A tyrosine sits beside a proline in a loop of the target, a phosphoesterase from Proteinivorax, at a site that also includes histidines and several charged side chains. The binder is a 93-residue minibinder. Nothing here was measured: all structures and effects on binding are a model's predictions.

Target sequence: MSTKIIVLSDTHGDKRFLKEAVHLLKGKDLLIHLGDNYDDFLWLVNQTNIKGYAVKGNCDPYSNANEVEVIQIEGIKIMLTHGHNYGVKSGLLNLLYCGLEKDADIVLFGHTHVNHKEVSQEVTLLNPGSPVLPRGGTSSYGIITVDGRDFSCEIKK

Starting binder: QLLSNASESLFEFVYERFPDIISAFIENFLGRIPAGWFESEEGREALADYRDDLADGYKEEMSEEEYNELKSLSAEEFLELLLAVYIKIKAEQ

In silico complex, binder last:
């Protein structure tokens, strides 16, 4: 049995996408939302009762959510951040160091609206992009599949 | 665009391409944040980031002049543009 996670970020209150996302959540075990906006996560949970985790973004000042979360899914440690506090628009080095300090297997980030996946020093850095406001590219979201200590990450378009 | 000094070209581009997202952005904050938040350092940074996300996300759909103008707006000028666009959107509903 594997755990199937959908990862959303930078949904910016787009009601058309959020209604479509209700259908994307079918067959998924967990929702992760990386902020902008945290209320989009709350709405999706209310509509579907899916379990999930979320952090707030730079456009979520009204939220009491944490800016960083570290979670454990089966044998995999995942760090969640929107990324705005780590300078991710200028490079990923600070984010990588934070992931290494937390012993994370995966670091999820958003903010740039550019989907991205790379592995550095055995840390997988994944940005799902934005399904509604992609920067210079295609609308996207992420899927993580966890099976014990094995995992895969993919960007879906 | 009575509230904004942005060019008519930029105003019309934003109004035509971003109406749902602009409405959602403004409406997410109405009645939900402390007074003066947009004037704070944190609020100005959030506005500048949102401005840059819109500009860079749609760079290939705007003229170089529109892109450069949008990127050059201060946080306050950008908020004024968004409010002007929002008012036009609501007046036409």
């Amino acid at each position: 049995m594997s755990t199937k996670i959908i990862v959303l970020s930078d949904t910016h209150g787009d009601k058309r996408f959020l209604k479509e996302a209700v259908h994307l959540l079918k067959g998924k075990d967990l929702l992760i939302h990386l902020g902008d906006n945290y209320d989009d996560f709350l709405w999706l949970v209310n509509q579907t009762n899916i379990k999930g985790y979320a952090v707030k973004g730079n456009c979520d000042p009204y939220s009491n959510a944490n800016e960083v979360e570290v979670i454990q899914i089966e044998g995999i440690k995942i760090m969640l951040t929107h990324g705005h506090n780590y300078g991710v628009k200028s490079g990923l080095l600070n984010l990588l160091y934070c992931g290494l300090e937390k012993d994370a297997d995966i670091v999820l980030f958003g903010h740039t609206h550019v989907n991205h996946k790379e592995v550095s020093q055995e840390v997988t850095l994944l940005n799902p992009g934005s399904p509604v406001l992609p920067r210079g590219g295609t609308s996207s979201y992420g899927i993580i599949t966890v099976d014990g200590r094995d995992f895969s990450c993919e960007i879906k378009k | 665009q009575l509230l904004s000094n942005a060019s008519e070209s930029l105003f019309e581009f934003v109004y035509e391409r971003f109406p749902d997202i602009i409405s959602a952005f403004i409406e997410n904050f109405l009645g939900r944040i402390p007074a003066g938040w947009f004037e704070s350092e944190e609020g100005r940074e959030a506005l500048a980031d949102y401005r840059d996300d819109l500009a860079d996300g749609y760079k290939e759909e705007m003229s170089e002049e529109e892109y450069n103008e949008l990127k050059s707006l201060s946080a306050e000028e950008f908020l004024e543009l968004l409010l002007a666009v929002y008012i036009k959107i609501k007046a036409e509903q």

Each step makes one mutation in the baseline, the best binder so far.

## Step 1: G57P

The binder's loop residue G57 only grazes target P134, R135 and G136. Is G57P an upgrade over the baseline for binding?

Prediction: Yes, it's an upgrade, and it joins the baseline. Proline rests against target L133 and P134. Binder N28 also meets target Y62, while binder D53 loses a salt bridge to target K89. Added nonpolar contact and a stiffer loop may explain the gain.

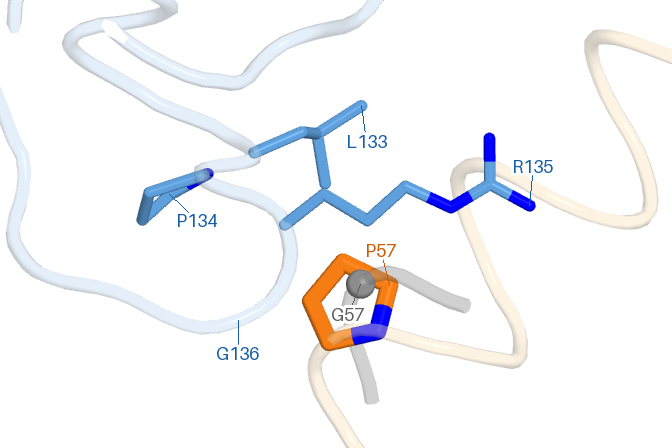
G57P, with the old side chain gray, the new one orange, and target L133, P134, R135 and G136 blue. Each close-up shows one of several predicted models, with close polar atoms joined by dashes; some don't hold up in repeat predictions, and the text doesn't count them.

## Step 2: D49Y

In binder helix 2, D49 forms a salt bridge with target K89. Is D49Y an upgrade?

Prediction: No, a downgrade. Tyrosine touches K89 and hydrogen-bonds to the backbone of target H111, but these contacts apparently cannot replace the charge pair.

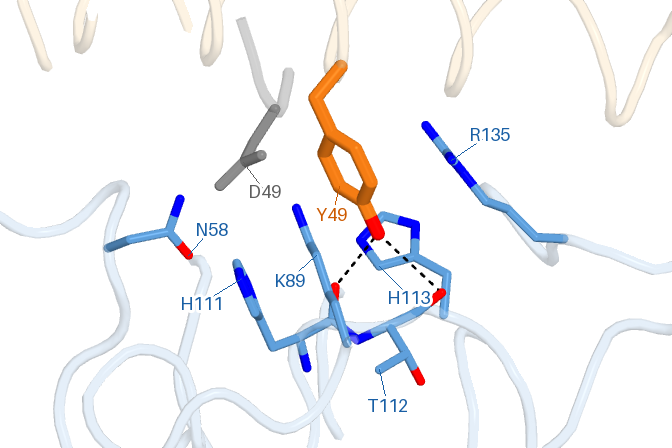
D49Y beside target N58, K89 and H111.

## Step 3: D56N

D56, in binder helix 2, lies against target R135 and forms a salt bridge with it. Does binding get worse or better with D56N?

Prediction: Worse, most likely. Asparagine still touches R135, but the bridge disappears, as does the one from binder D53. Since the shape hardly changes, charge is probably what matters.

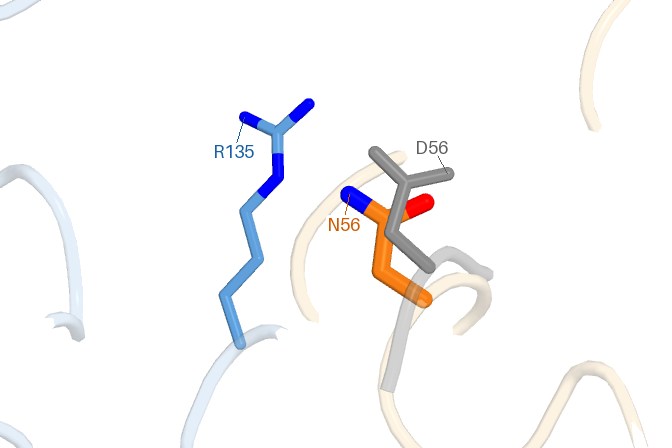
D56N beside target R135.

## Step 4: R32N

The binder's loop residue R32 makes a salt bridge to target D39 and leans on target Y62. Is R32N an upgrade over the baseline?

Prediction: No, it's a downgrade. Asparagine keeps the Y62 contact but is short and neutral, so the lost bridge is the likely cost.

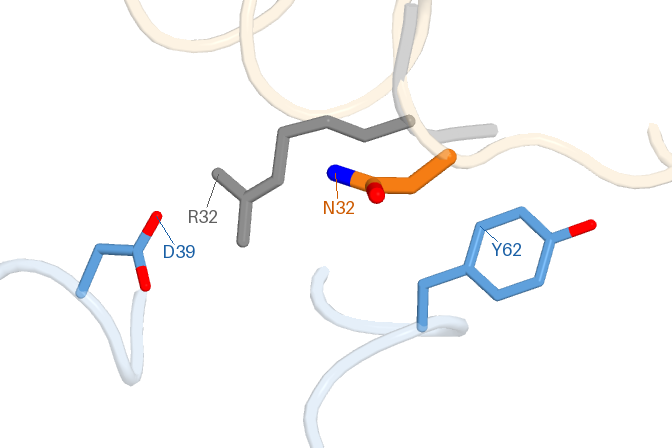
R32N with target D39 and Y62.

## Step 5: A24E

A24, in binder helix 1, sits against target G13. Is A24E an upgrade?

Prediction: No, a downgrade. Glutamate keeps that contact and adds a salt bridge to target K15, while binder D49 gains a hydrogen bond to target N58. These contacts do not explain the decline.

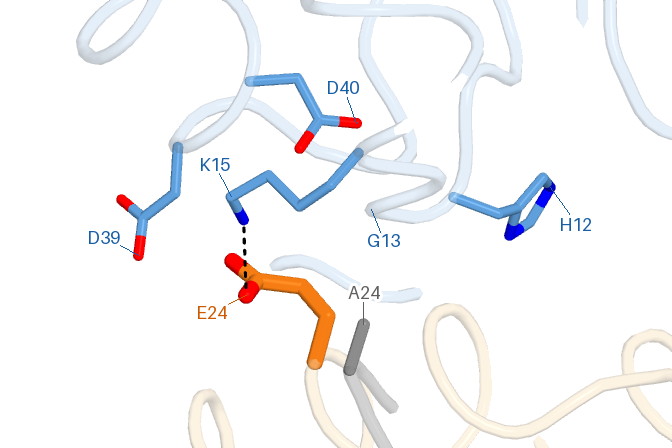
A24E near target H12, G13, K15, D39 and D40.

## Step 6: I21P

In binder helix 1, I21 touches target L133. Does binding get worse or better with I21P?

Prediction: Worse, most likely. Proline makes no lasting contact with the target. Besides giving up a hydrophobic contact, it may distort the helix, since it lacks a backbone amide hydrogen.

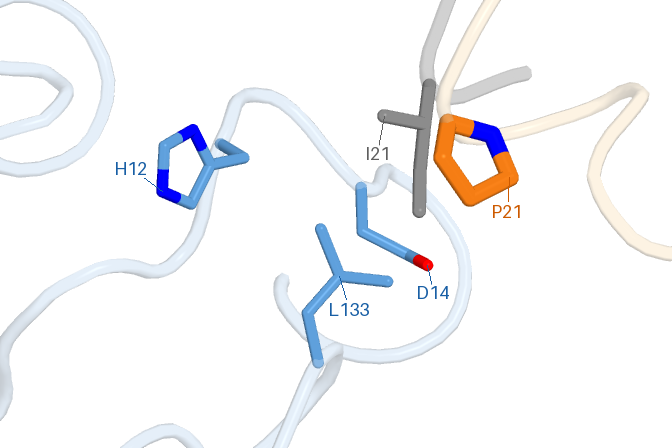
I21P with target H12, D14 and L133.

## Step 7: W37R

The binder's loop residue W37 lies against target P61. Is W37R an upgrade over the baseline for binding?

Prediction: No, it's a large downgrade. The variant cannot be placed reliably on the target, so its contacts are unknown. Aromatic rings pair well with proline, and a flexible, charged arginine is plausibly a poor substitute.

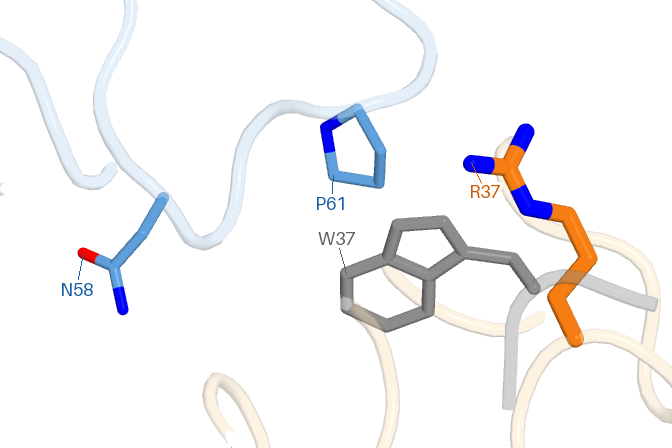
W37R laid onto the earlier design's pose, with target N58 and P61.

## Step 8: D52R

D52, in binder helix 2, only brushes target R135. Is D52R an upgrade?

Prediction: No, a downgrade. Arginine brings positive charge close to target K89 and R135, which probably repel it. Even a position with little direct contact can feel nearby charges.

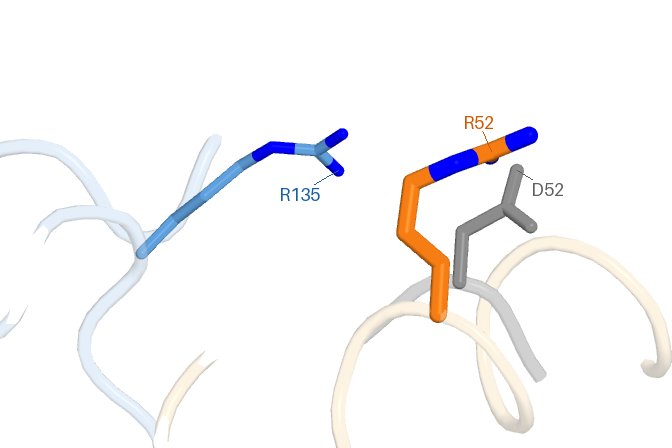
D52R near target R135.

## Step 9: F29S

F29, in binder helix 1, nestles against target C59, P61 and Y62. Does binding get worse or better with F29S?

Prediction: Worse, most likely. Serine has no consistent contact with the target, although binder I33 now reaches P61. The small, polar side chain presumably leaves this largely nonpolar patch poorly covered.

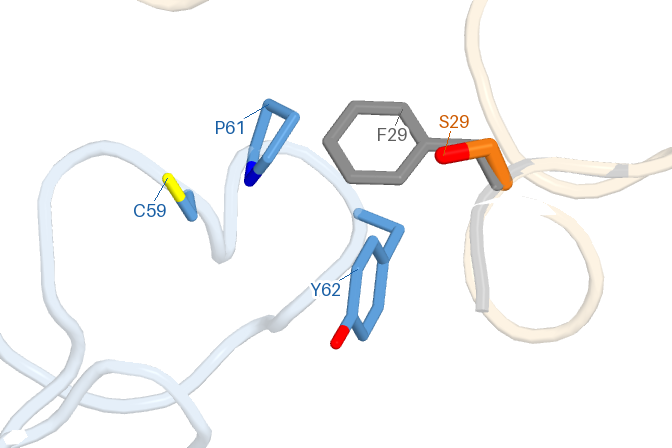
F29S with target C59, P61 and Y62.

## Step 10: F29M

Binder F29 still meets target C59, P61 and Y62. Is F29M an upgrade over the baseline?

Prediction: Yes, it's an upgrade, and it is carried forward with G57P. Methionine touches P61 and Y62, and binder I33 gains contact with both. A like-charge approach between binder D20 and target D14 also disappears. Unlike serine, methionine retains nonpolar bulk, and its flexibility may help its neighbours settle.

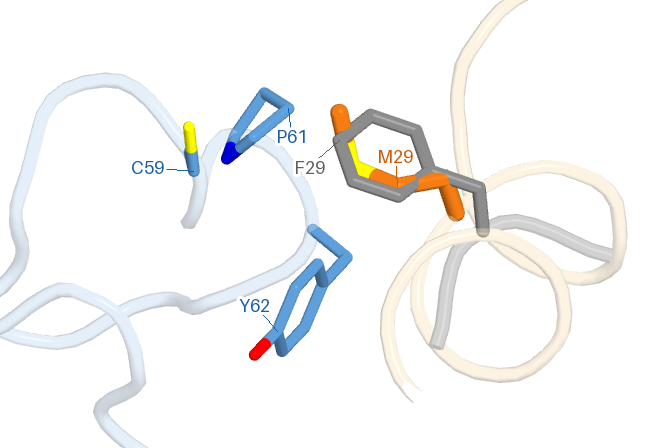
F29M with target C59, P61 and Y62.

## Step 11: D53R

In binder helix 2, D53 touches and hydrogen-bonds to target H113 and forms a salt bridge with target R135. Is D53R an upgrade?

Prediction: No, a severe downgrade. No dependable model of the complex emerges. A longer side chain of opposite charge would likely crowd H113 and repel R135.

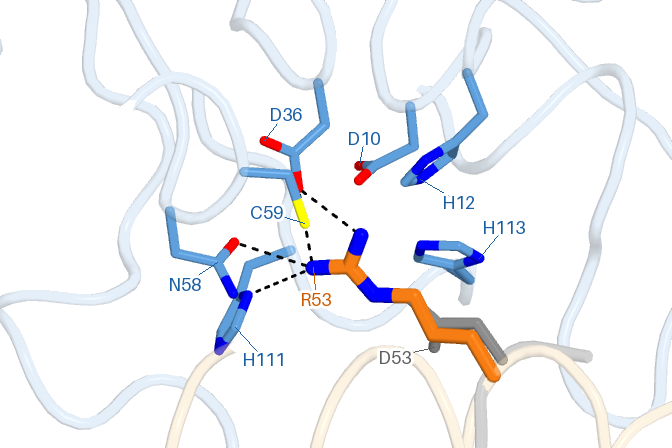
D53R among target residues including H12, N58, H111 and H113.

## Step 12: I33S

The binder's loop residue I33 contacts target P61 and Y62. Does binding get worse or better with I33S?

Prediction: Worse, most likely. Serine scarcely reaches either ring. The lost nonpolar contact seems to outweigh a new one between binder P57 and target R135.

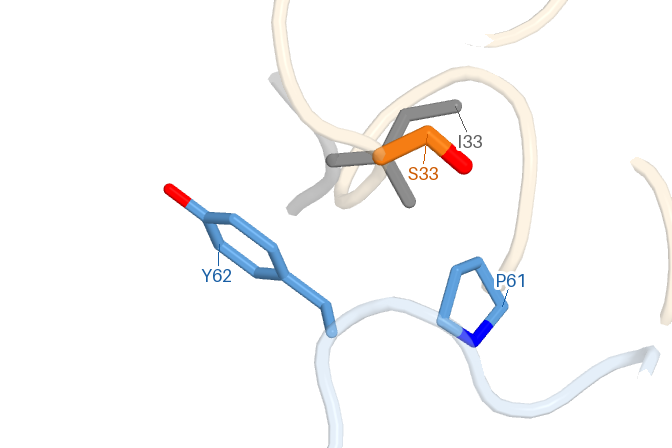
I33S beside target P61 and Y62.

## Step 13: Y50F

Y50, in binder helix 2, rests against target H12. Is Y50F an upgrade over the baseline for binding?

Prediction: Yes, it's an upgrade, and the baseline becomes G57P+F29M+Y50F. Phenylalanine meets the same histidine, so the contacts offer no explanation. One possibility is that it avoids the cost of burying a hydroxyl without a partner.

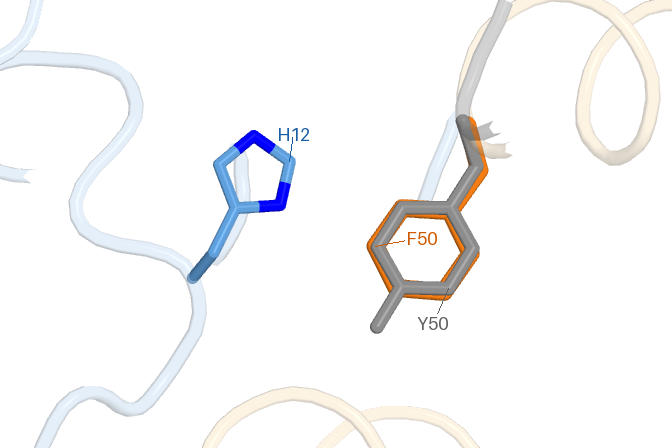
Y50F beside target H12.

## Step 14: I33Y

In the binder's loop, I33 still lies against target P61 and Y62. Is I33Y an upgrade?

Prediction: No, a downgrade. Tyrosine keeps both contacts and hydrogen-bonds to the backbone of target C59, and binder P34 reaches P61. However, binder F25, M29 and D49 lose their respective contacts with target C59, P61 and N58. Where serine seems too small, tyrosine may be bulky enough to displace its neighbours.

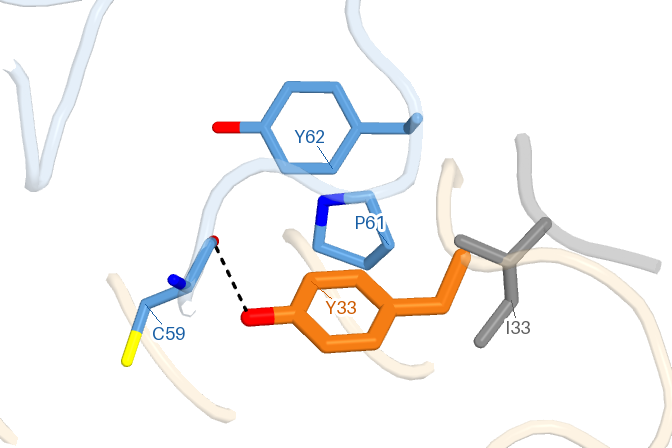
I33Y with target C59, P61 and Y62.

## Step 15: R32K

The binder's loop residue R32 still pairs with target D39 and touches target Y62. Does binding get worse or better with R32K?

Prediction: Much worse, most likely. Lysine keeps the salt bridge but loses Y62. Binder A24, N28 and I33 also part from target G13, Y62 and P61 respectively, though binder P34 and W37 reach Y62. Together with R32N, this suggests that arginine suits the position because it serves both partners at once.

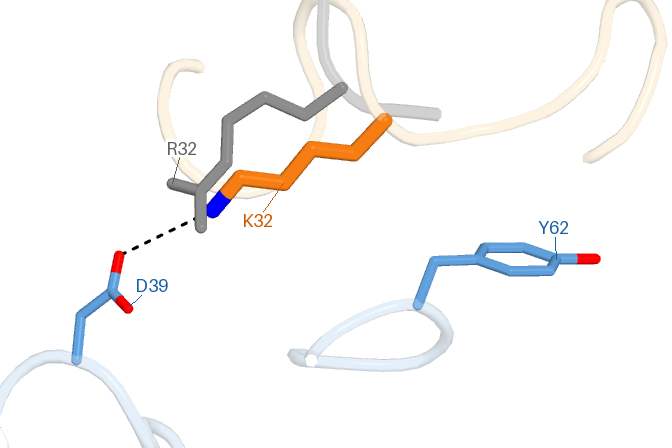
R32K with target D39 and Y62.

## Step 16: F25L

F25, in binder helix 1, contacts target C59. Is F25L an upgrade over the baseline?

Prediction: No, it's a large downgrade. Leucine holds no stable target contact, and binder M29, I33 and D49 lose their respective contacts with target P61, Y62 and N58. The ring's reach and shape may support the surrounding interface.

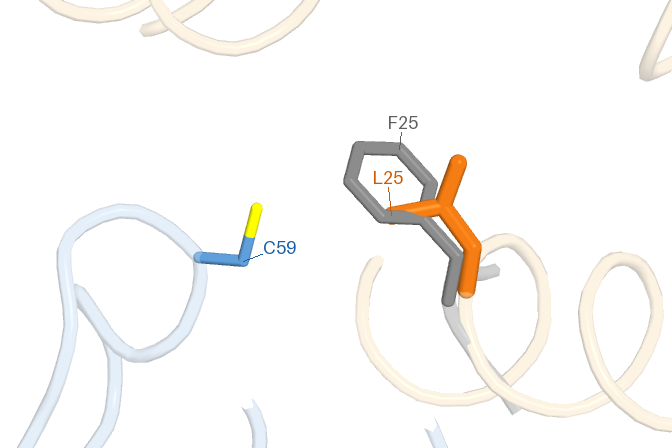
F25L beside target C59.

## What the target wants

The best design is F29M+Y50F+G57P, predicted to be far better than the start, with a confidently modelled interface.

Its sequence: QLLSNASESLFEFVYERFPDIISAFIENMLGRIPAGWFESEEGREALADFRDDLADPYKEEMSEEEYNELKSLSAEEFLELLLAVYIKIKAEQ

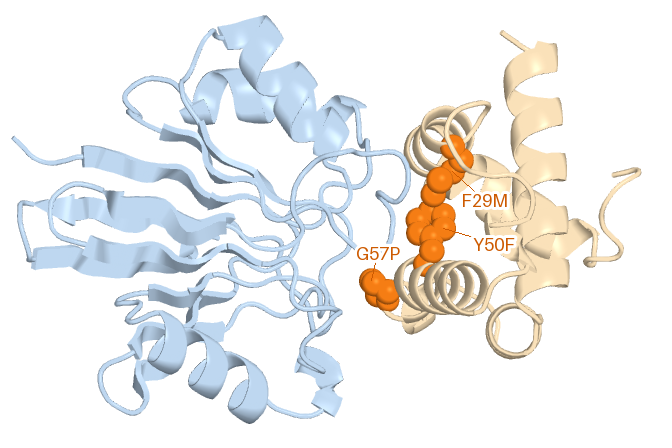
The whole final complex, with the target pale blue, the binder pale orange and the side chains that differ from the start as orange spheres.

Around target C59, P61 and Y62, the predictions favor well-fitted nonpolar side chains on the binder: phenylalanine at 25, methionine at 29, isoleucine at 33 and tryptophan at 37. Beside them, they favor arginine at 32, spanning target D39 and Y62.

Near target K89, H113 and R135, they favor an acidic face on binder helix 2, with D49, D53 and D56 forming salt bridges. They also favor binder F50 against target H12, and binder I21 and P57 against target L133.

They disfavor removing negative charge or adding positive charge on that acidic face, putting proline at binder position 21, and placing serine at 29 or 33. Even conservative swaps such as R32K and F25L are predicted to be costly, and an extra salt bridge or hydrogen bond, as in A24E or I33Y, does not by itself improve predicted binding.